# Substitutions in a minibinder for L antigen family member 3

The target is L antigen family member 3.

Target sequence: MATGGDSNLEAGKLEFSLDVPFPSSHEALIALRSLSPDQEPRRGGISKQLSVSGSTLSVRWSADEARILRVSVSSFLDHLSLVIETMEMFGPSLLCDAAQVC

Starting binder: GRLERIAREAEETFYGAMRLIRMLLRLNPPGSVMARKLRYMGRILRRFFEKIMRFIEESEGTEEEEDEAEELLRILKVMVRTFVLLQ

The two are predicted to dock like this:
Amino acid sequence: MATGGDSNLEAGKLEFSLDVPFPSSHEALIALRSLSPDQEPRRGGISKQLSVSGSTLSVRWSADEARILRVSVSSFLDHLSLVIETMEMFGPSLLCDAAQVC
Amino acid sequence: GRLERIAREAEETFYGAMRLIRMLLRLNPPGSVMARKLRYMGRILRRFFEKIMRFIEESEGTEEEEDEAEELLRILKVMVRTFVLLQ
């Protein structure tokens, strides 16, 4: 396979992925919609693709350089943290729902 | 330029969010838990919006400053979009 063991030889395409579980598909889809507008680099050299499967948000990066990849991943994690915090404030609570069907 | 666009988008985002918060406050009893959360969200958004506008005002317009302002705008937009989608 061209990219696996030979990324050093091609000096180009680095790939990284994350799978982020949410309590439900509803929350995963809100996260997708919240984070999608900040996706594709207009500058080139990196791509980021978001999708939801079940209740899991999947993110895949492809980047020309490790520095660009690291910056993009860090920014995504910062933005994801904001989404999760806002969901904790205004979203349904599993404990609340389970305890008394608030 | 670029900073002017960022400021305009920050204003649109912030004031749009505040209109929604004010509407939701009218639908919730004063002193309710939801009313307190809405006011707290409004304060967070206002403080962050003011930080964006101060950063832009103090900026000399370097590319690094423009990139930072763009990132601050993205943060504001993520917070507002998530809040809106949860309503």

Every structure and effect described here is predicted by computation rather than measured.

## Glutamate in place of Met41

With the starting binder as the template for comparison, is its Glu41 variant a predicted upgrade or downgrade for binding? A large downgrade. Met41, on the binder's second helix, rests against target Phe90, and the variant has no reliable bound structure. Burying a charge beside that ring is probably costly.

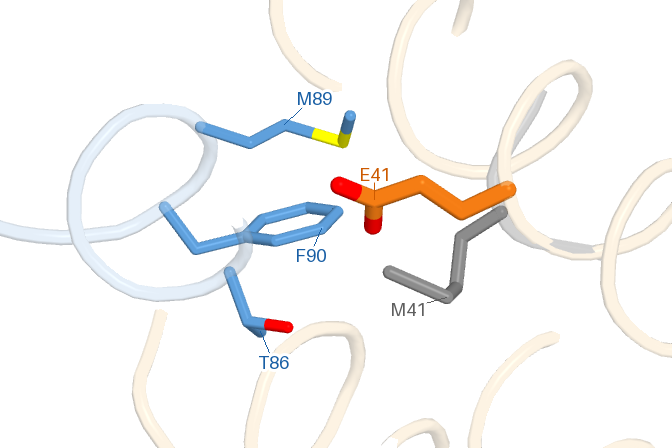
Glutamate (orange) in place of Met41 (gray), overlaid on the template's pose, with target Thr86, Met89 and Phe90 (blue). In every panel, a dashed line is a polar contact in that particular model; the text counts only contacts that most of the models share.

## Serine in place of Tyr40, asparagine in place of Met41, leucine in place of Val78

Does predicted binding rise after these three substitutions? No, it falls sharply. In the template, Tyr40, Met41 and Val78 meet target Met89, Phe90 and His79, respectively. The variant cannot be placed with confidence, perhaps because two small polar side chains replace nonpolar contact surface, though Leu78 may share the blame.

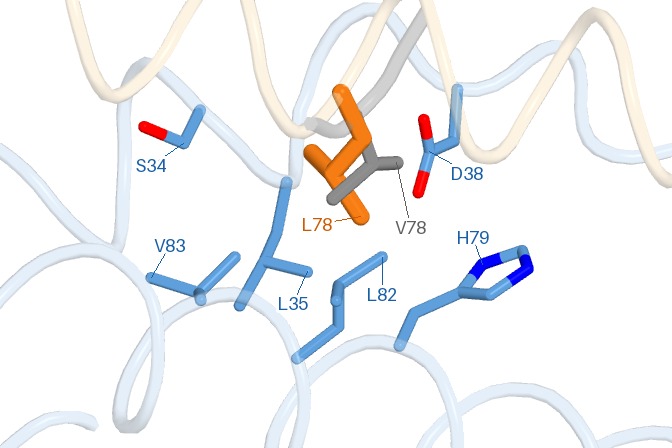
Leucine in place of Val78, with target His79, Leu82 and Val83.

## Isoleucine in place of Met41

Is Ile41 predicted to disrupt the binder's association with the target? Yes, association is disrupted. Isoleucine still touches target Phe90, but binder Asp67 loses its salt bridge to target Arg43. Hydrophobicity alone seems insufficient here, and a branch near the backbone may fit less well than flexible methionine.

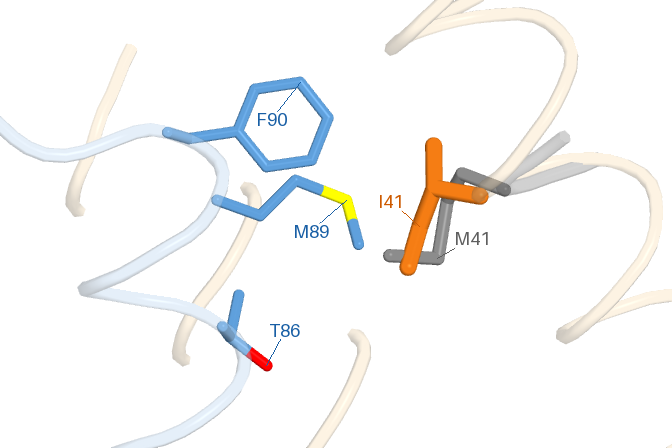
Isoleucine in place of Met41, with target Thr86, Met89 and Phe90.

## Isoleucine in place of Lys37, aspartate in place of Glu71

What verdict would you give this pair? Unfavourable; modelled binding drops steeply. Binder Lys37 lies against target Met89 and Phe90 and hydrogen bonds to the Met89 backbone, while binder Glu71 hydrogen bonds to target Ser75 and His79. No dependable complex emerges. Isoleucine's side chain cannot donate a hydrogen bond, and aspartate may be too short.

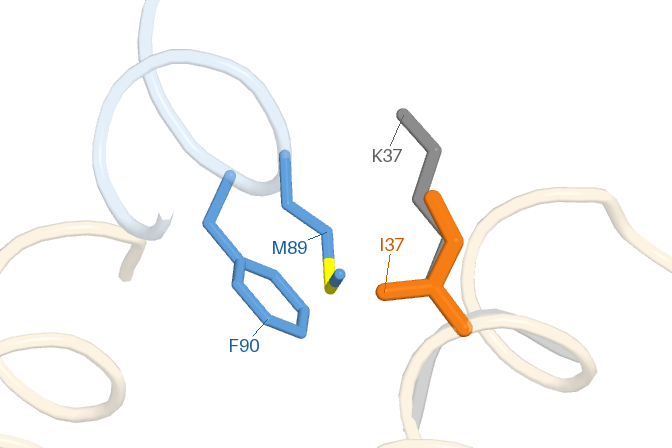
Isoleucine in place of Lys37, overlaid on the template's pose, with target Met89 and Phe90.

## Phenylalanine in place of Tyr40, asparagine in place of Arg74, tyrosine in place of Phe83

Is this variant an upgrade or a downgrade? A large downgrade in predicted binding. The original residues touch target Met89, His79 and Phe90, respectively. The variant's placement is uncertain, and this result alone cannot single out a cause.

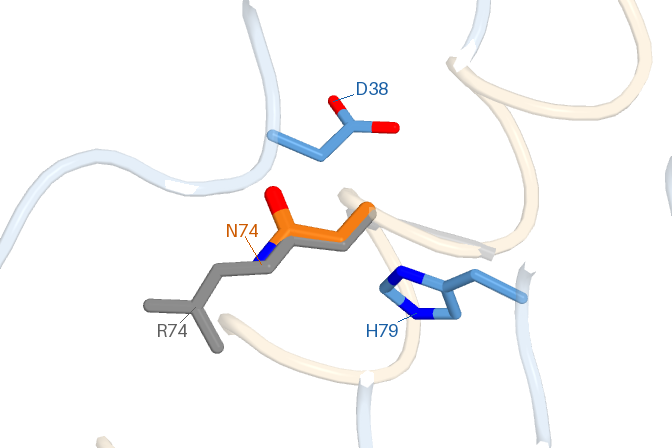
Asparagine in place of Arg74, with target Asp38 and His79.

## Alanine in place of Arg81, lysine in place of Leu85, arginine in place of Leu86

Does computed binding rise after these substitutions in the third helix? No, it falls a long way. Binder Arg81 bonds to target Ser34 and Asp38, while the two leucines together cover target Ile30, Arg33, Thr86, Met87 and Phe90. No convincing bound arrangement remains, plausibly because a polar anchor disappears as charges enter a largely nonpolar patch.

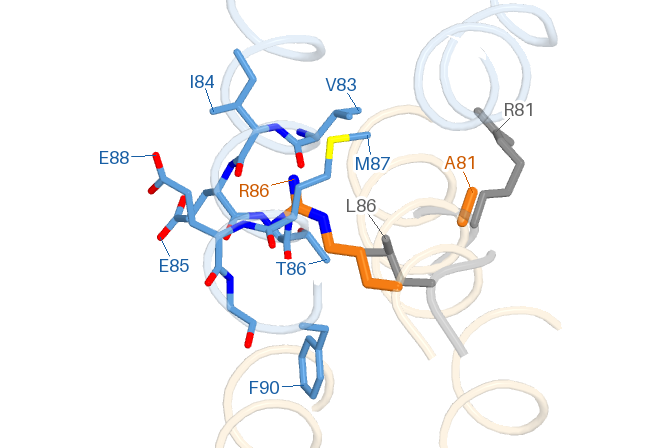
Arginine in place of Leu86 and alanine in place of Arg81, overlaid on the template's pose, with target Thr86, Met87 and Phe90.

## Glutamate in place of Arg74

Does Glu74 disrupt the binder's modelled association? Yes, severely. Arg74 leans on target His79, and the variant finds no reliable placement. The new negative charge may be repelled by nearby target Asp38.

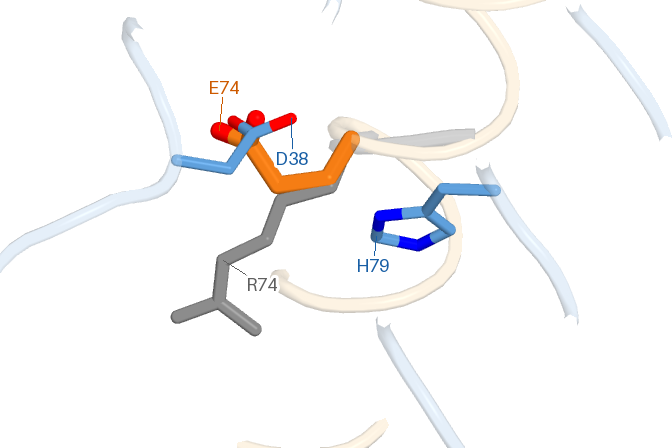
Glutamate in place of Arg74, overlaid on the template's pose, with target Asp38 and His79.

## Tyrosine in place of Phe83

What verdict does Tyr83 earn by itself? Unfavourable; predicted binding goes far down. Binder Phe83 meets target Phe90, and with tyrosine the complex becomes uncertain. The hydroxyl may be hard to accommodate there, which could also account for the earlier triple variant containing it.

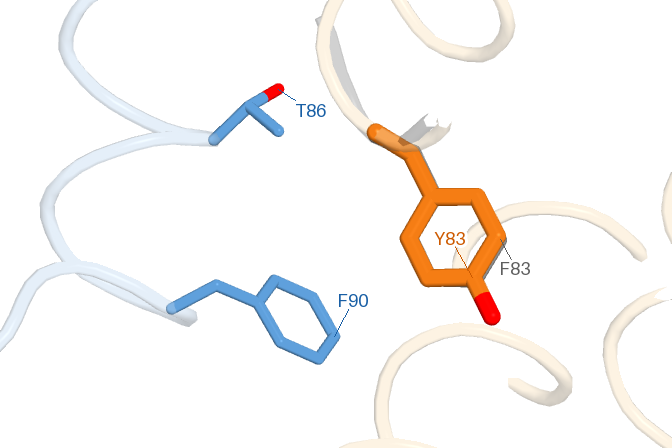
Tyrosine in place of Phe83, with target Thr86 and Phe90.

## Leucine in place of Lys37, threonine in place of Met79, isoleucine in place of Gln87

For expected binding, is this combination an upgrade or a downgrade? A large downgrade. In the template, Met79 touches target Leu82 and the terminal Gln87 grazes target Phe90. No trustworthy complex is available, but losing Lys37's hydrogen bond to the target backbone and shortening residue 79 are both plausible costs.

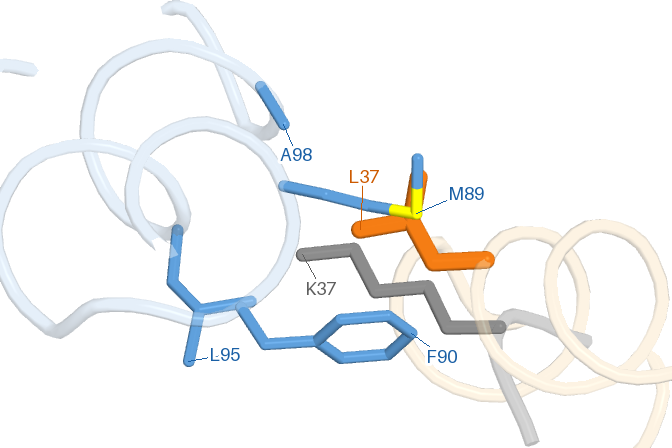
Leucine in place of Lys37, with target Met89 and Phe90.

## Aspartate in place of Glu71, alanine in place of Thr82

Does predicted binding rise with Asp71 and Ala82? No, it falls. Binder residue 71 trades hydrogen bonds to target Ser75 and His79 for a salt bridge to target Arg42. Ala82 still touches target Val83 and Thr86 but lacks threonine's hydrogen bond to target Ser34. The new bridge apparently fails to repay these losses.

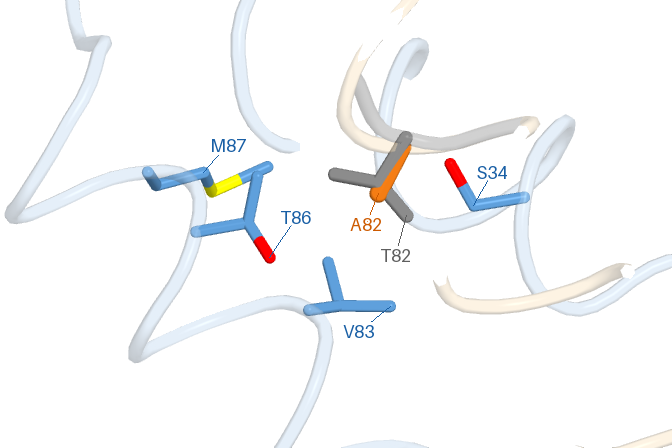
Alanine in place of Thr82, with target Ser34, Val83 and Thr86.

## Glutamate in place of Thr82

Is Glu82 expected to disrupt the binder's association? Yes, greatly. Thr82 fits among target Ser34, Val83 and Thr86, whereas the variant has no well-defined bound position. Glutamate is probably too long and too charged for that space.

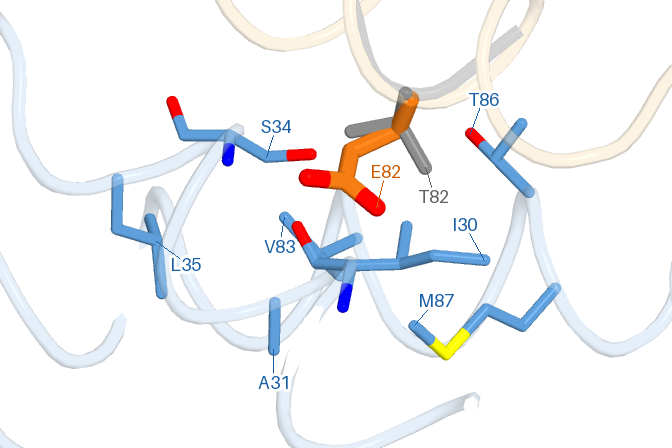
Glutamate in place of Thr82, overlaid on the template's pose, with target Ser34, Val83 and Thr86.

## Tyrosine in place of Arg2, valine in place of Leu38, asparagine in place of Arg74

How would you judge these three substitutions? Favourable; predicted binding goes up. Tyr2, on the first helix, reaches target Arg42, where Arg2 has no lasting contact. Val38 grazes target Phe90 as leucine does, and Asn74 only brushes target His79.

Elsewhere, binder Glu66 and Asp67 gain salt bridges to target Arg42, and binder Lys77 gains one to target Asp38. These may explain the improvement, though no single substitution can be credited. All three enter the template.

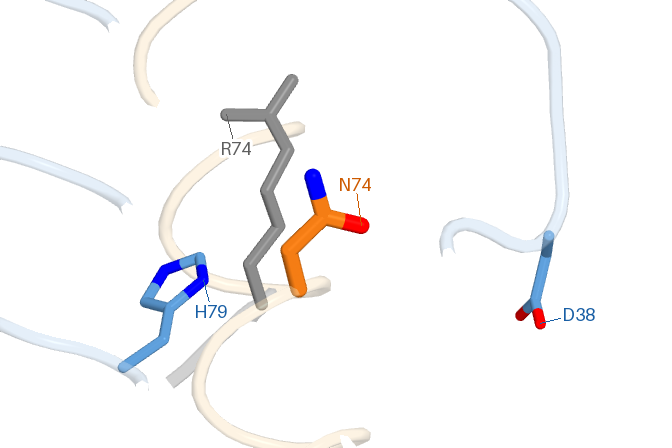
Asparagine in place of Arg74, with target Asp38 and His79.

## Aspartate in place of Glu66, leucine in place of Arg81

Is this pair an upgrade or a downgrade? A downgrade in computed binding. The shorter Asp66 lets go of target Arg42. Leu81 still touches target Ser34 but lacks arginine's salt bridge to target Asp38 and hydrogen bonds to the backbone of target Ser34 and Ser36. The contacts just gained by binder Tyr2, Asp67 and Lys77 also vanish, suggesting an interdependent network.

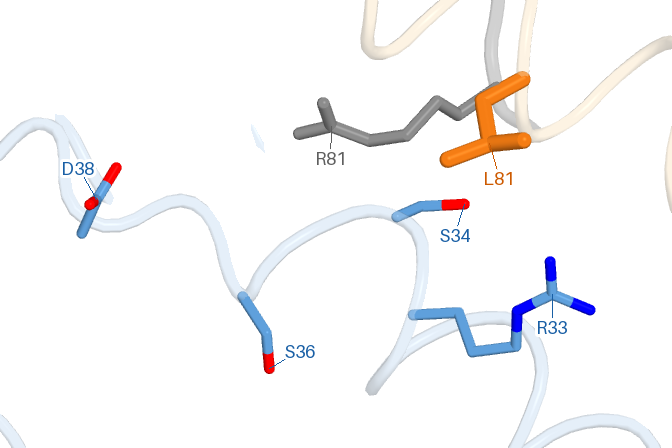
Leucine in place of Arg81, with target Ser34, Ser36 and Asp38.

## Glutamate in place of Asp67, tyrosine in place of Ile75, tyrosine in place of Arg81

Does modelled binding rise in this variant? No, it falls heavily. Tyr75 adds a hydrogen bond to target Asp78 and lies against target His79 and Leu82, but Tyr81 loses arginine's polar bonds. Binder residues 2, 63, 66 and 67 all release their partners, target Arg42 and Arg43. The lost salt bridges probably outweigh the added contacts.

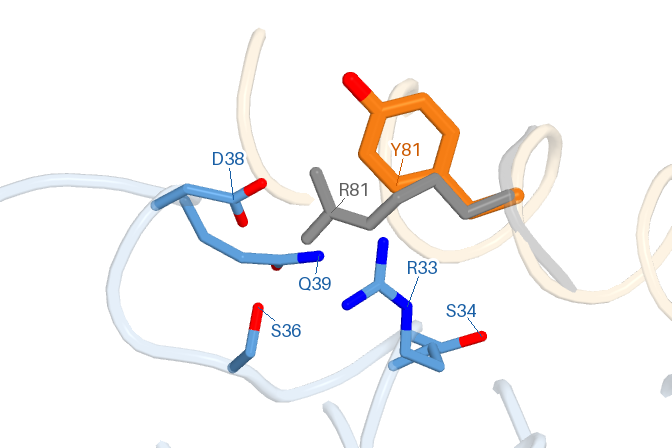
Tyrosine in place of Arg81, with target Ser34, Ser36 and Asp38.

## Phenylalanine in place of Lys37

Does Phe37 disrupt the binder's predicted association? Yes, severely. As with the variants carrying isoleucine or leucine here, no reliable complex forms. This isolated substitution suggests that hydrophobic bulk cannot replace lysine's hydrogen bond to the backbone of target Met89.

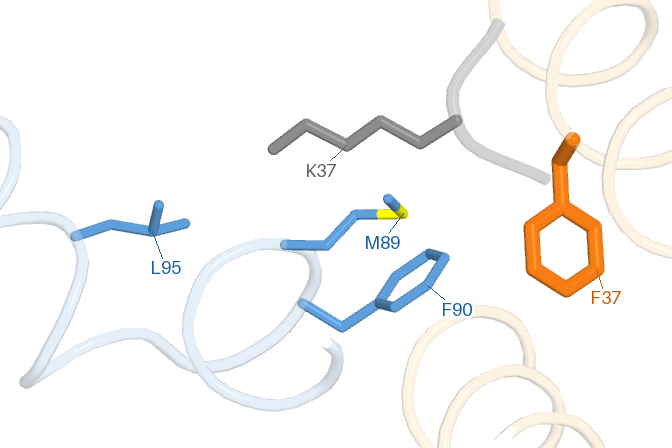
Phenylalanine in place of Lys37, overlaid on the template's pose, with target Met89 and Phe90.

## Methionine in place of Phe48

What verdict would you give Met48 in the binder's second helix? Favourable; computed binding goes up. Neither side chain touches the target consistently, so the contacts do not explain the gain. Met48 joins the template.

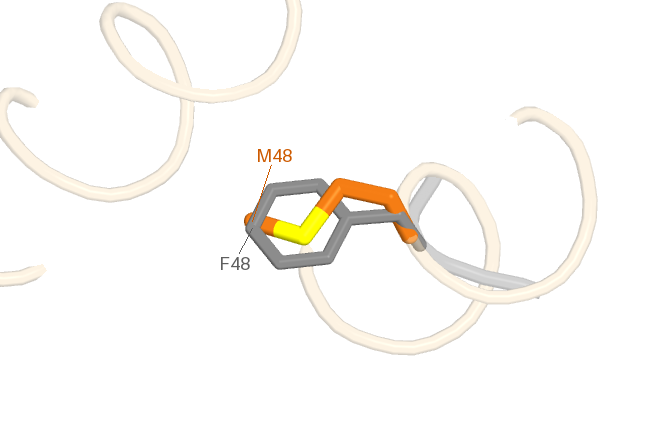
Methionine in place of Phe48, with no target residue near enough to draw.

## Phenylalanine in place of Met41, lysine in place of Ile75

Is the variant with Phe41 and Lys75 an upgrade or a downgrade? An upgrade in predicted binding. Phe41 extends methionine's contact with target Phe90 to target Thr86 and Met89. Where Ile75 only skims target His79 and Leu82, Lys75 rests on both and forms a salt bridge to target Asp78.

Binder Val38 also settles against target Phe90, while binder Glu71 comes near the like charge of target Asp78. Broader packing, the new bridge or both may be responsible. Both substitutions are carried forward.

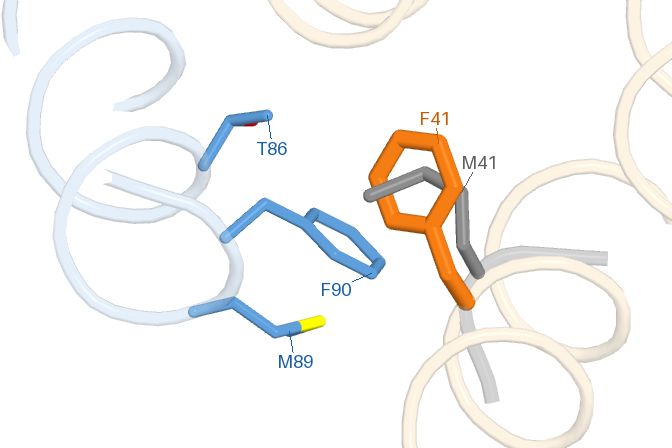
Phenylalanine in place of Met41, with target Thr86, Met89 and Phe90.

## Tyrosine in place of Phe83, alongside Phe41

Does expected binding rise with Tyr83 in this template? No, it falls. The ring still meets target Phe90, but binder Lys77 loses its salt bridge to target Asp38, even as binder Arg81 gains contact with target Pro37. The hydroxyl appears unwelcome in both templates, though less damaging here.

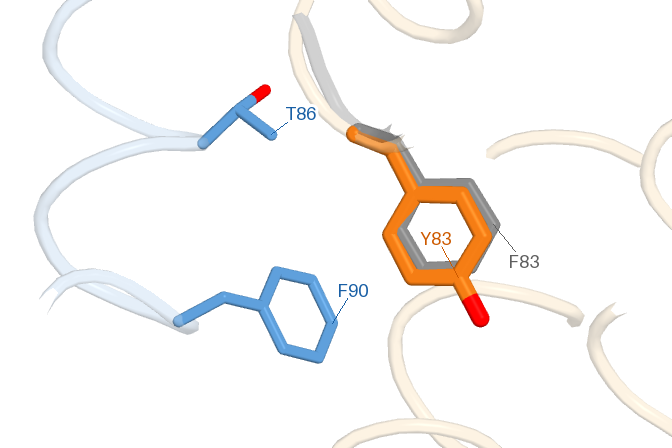
Tyrosine in place of Phe83, with target Thr86 and Phe90.

## Valine in place of Ile44, asparagine in place of Glu63, valine in place of Leu85

Do these substitutions disrupt association? Yes, predicted association weakens. Val44 loses a faint contact with target Met89, Asn63 gives up the salt bridge to target Arg43, and Val85 keeps target Ile30 but no longer reaches target Arg33. Any of these losses could contribute, and the template stays unchanged.

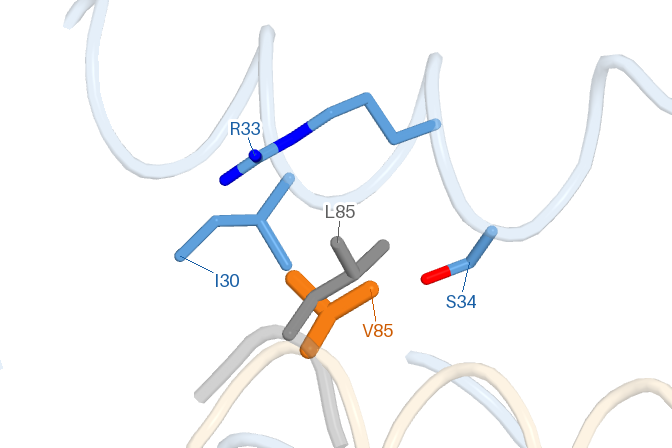
Valine in place of Leu85, with target Ile30, Arg33 and Ser34.

## The resulting binder and the target's preferences

The best design carries Tyr2, Val38, Phe41, Met48, Asn74 and Lys75. It has a confidently modelled interface and is predicted to bind far better than the starting binder.

Final sequence: GYLERIAREAEETFYGAMRLIRMLLRLNPPGSVMARKVRYFGRILRRMFEKIMRFIEESEGTEEEEDEAEELLNKLKVMVRTFVLLQ

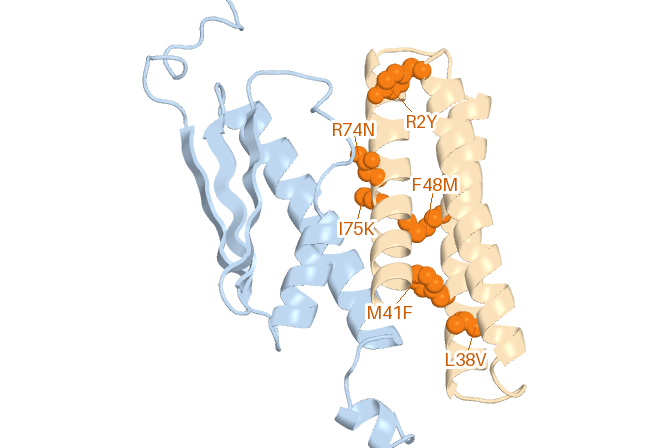
The final complex, with the target pale blue, the binder pale orange and side chains that differ from the start as orange spheres.

The predictions favour nonpolar cover around target Met89 and Phe90, supplied by binder Met34, Val38, Tyr40, Phe41, Phe83 and Leu86. Position 41 appears to suit methionine or phenylalanine, and position 83 prefers phenylalanine to tyrosine. Binder Val78, Met79 and Leu85 extend the packing to target His79, Leu82 and Ile30.

They also favour polar side chains of suitable reach: lysine at 37 for the backbone of target Met89, compact threonine at 82 for target Ser34, and glutamate at 71 for target Ser75 and His79. Acidic binder residues 63, 66 and 67 complement target Arg42 and Arg43, while binder Lys75, Lys77 and Arg81 complement target Asp78 and Asp38. Many of these preferences rest on contacts or combined substitutions, so their individual weight is uncertain.

The clearest things to avoid, according to the predictions for single substitutions, are glutamate at binder positions 41, 74 or 82, isoleucine at 41, phenylalanine at 37 and tyrosine at 83.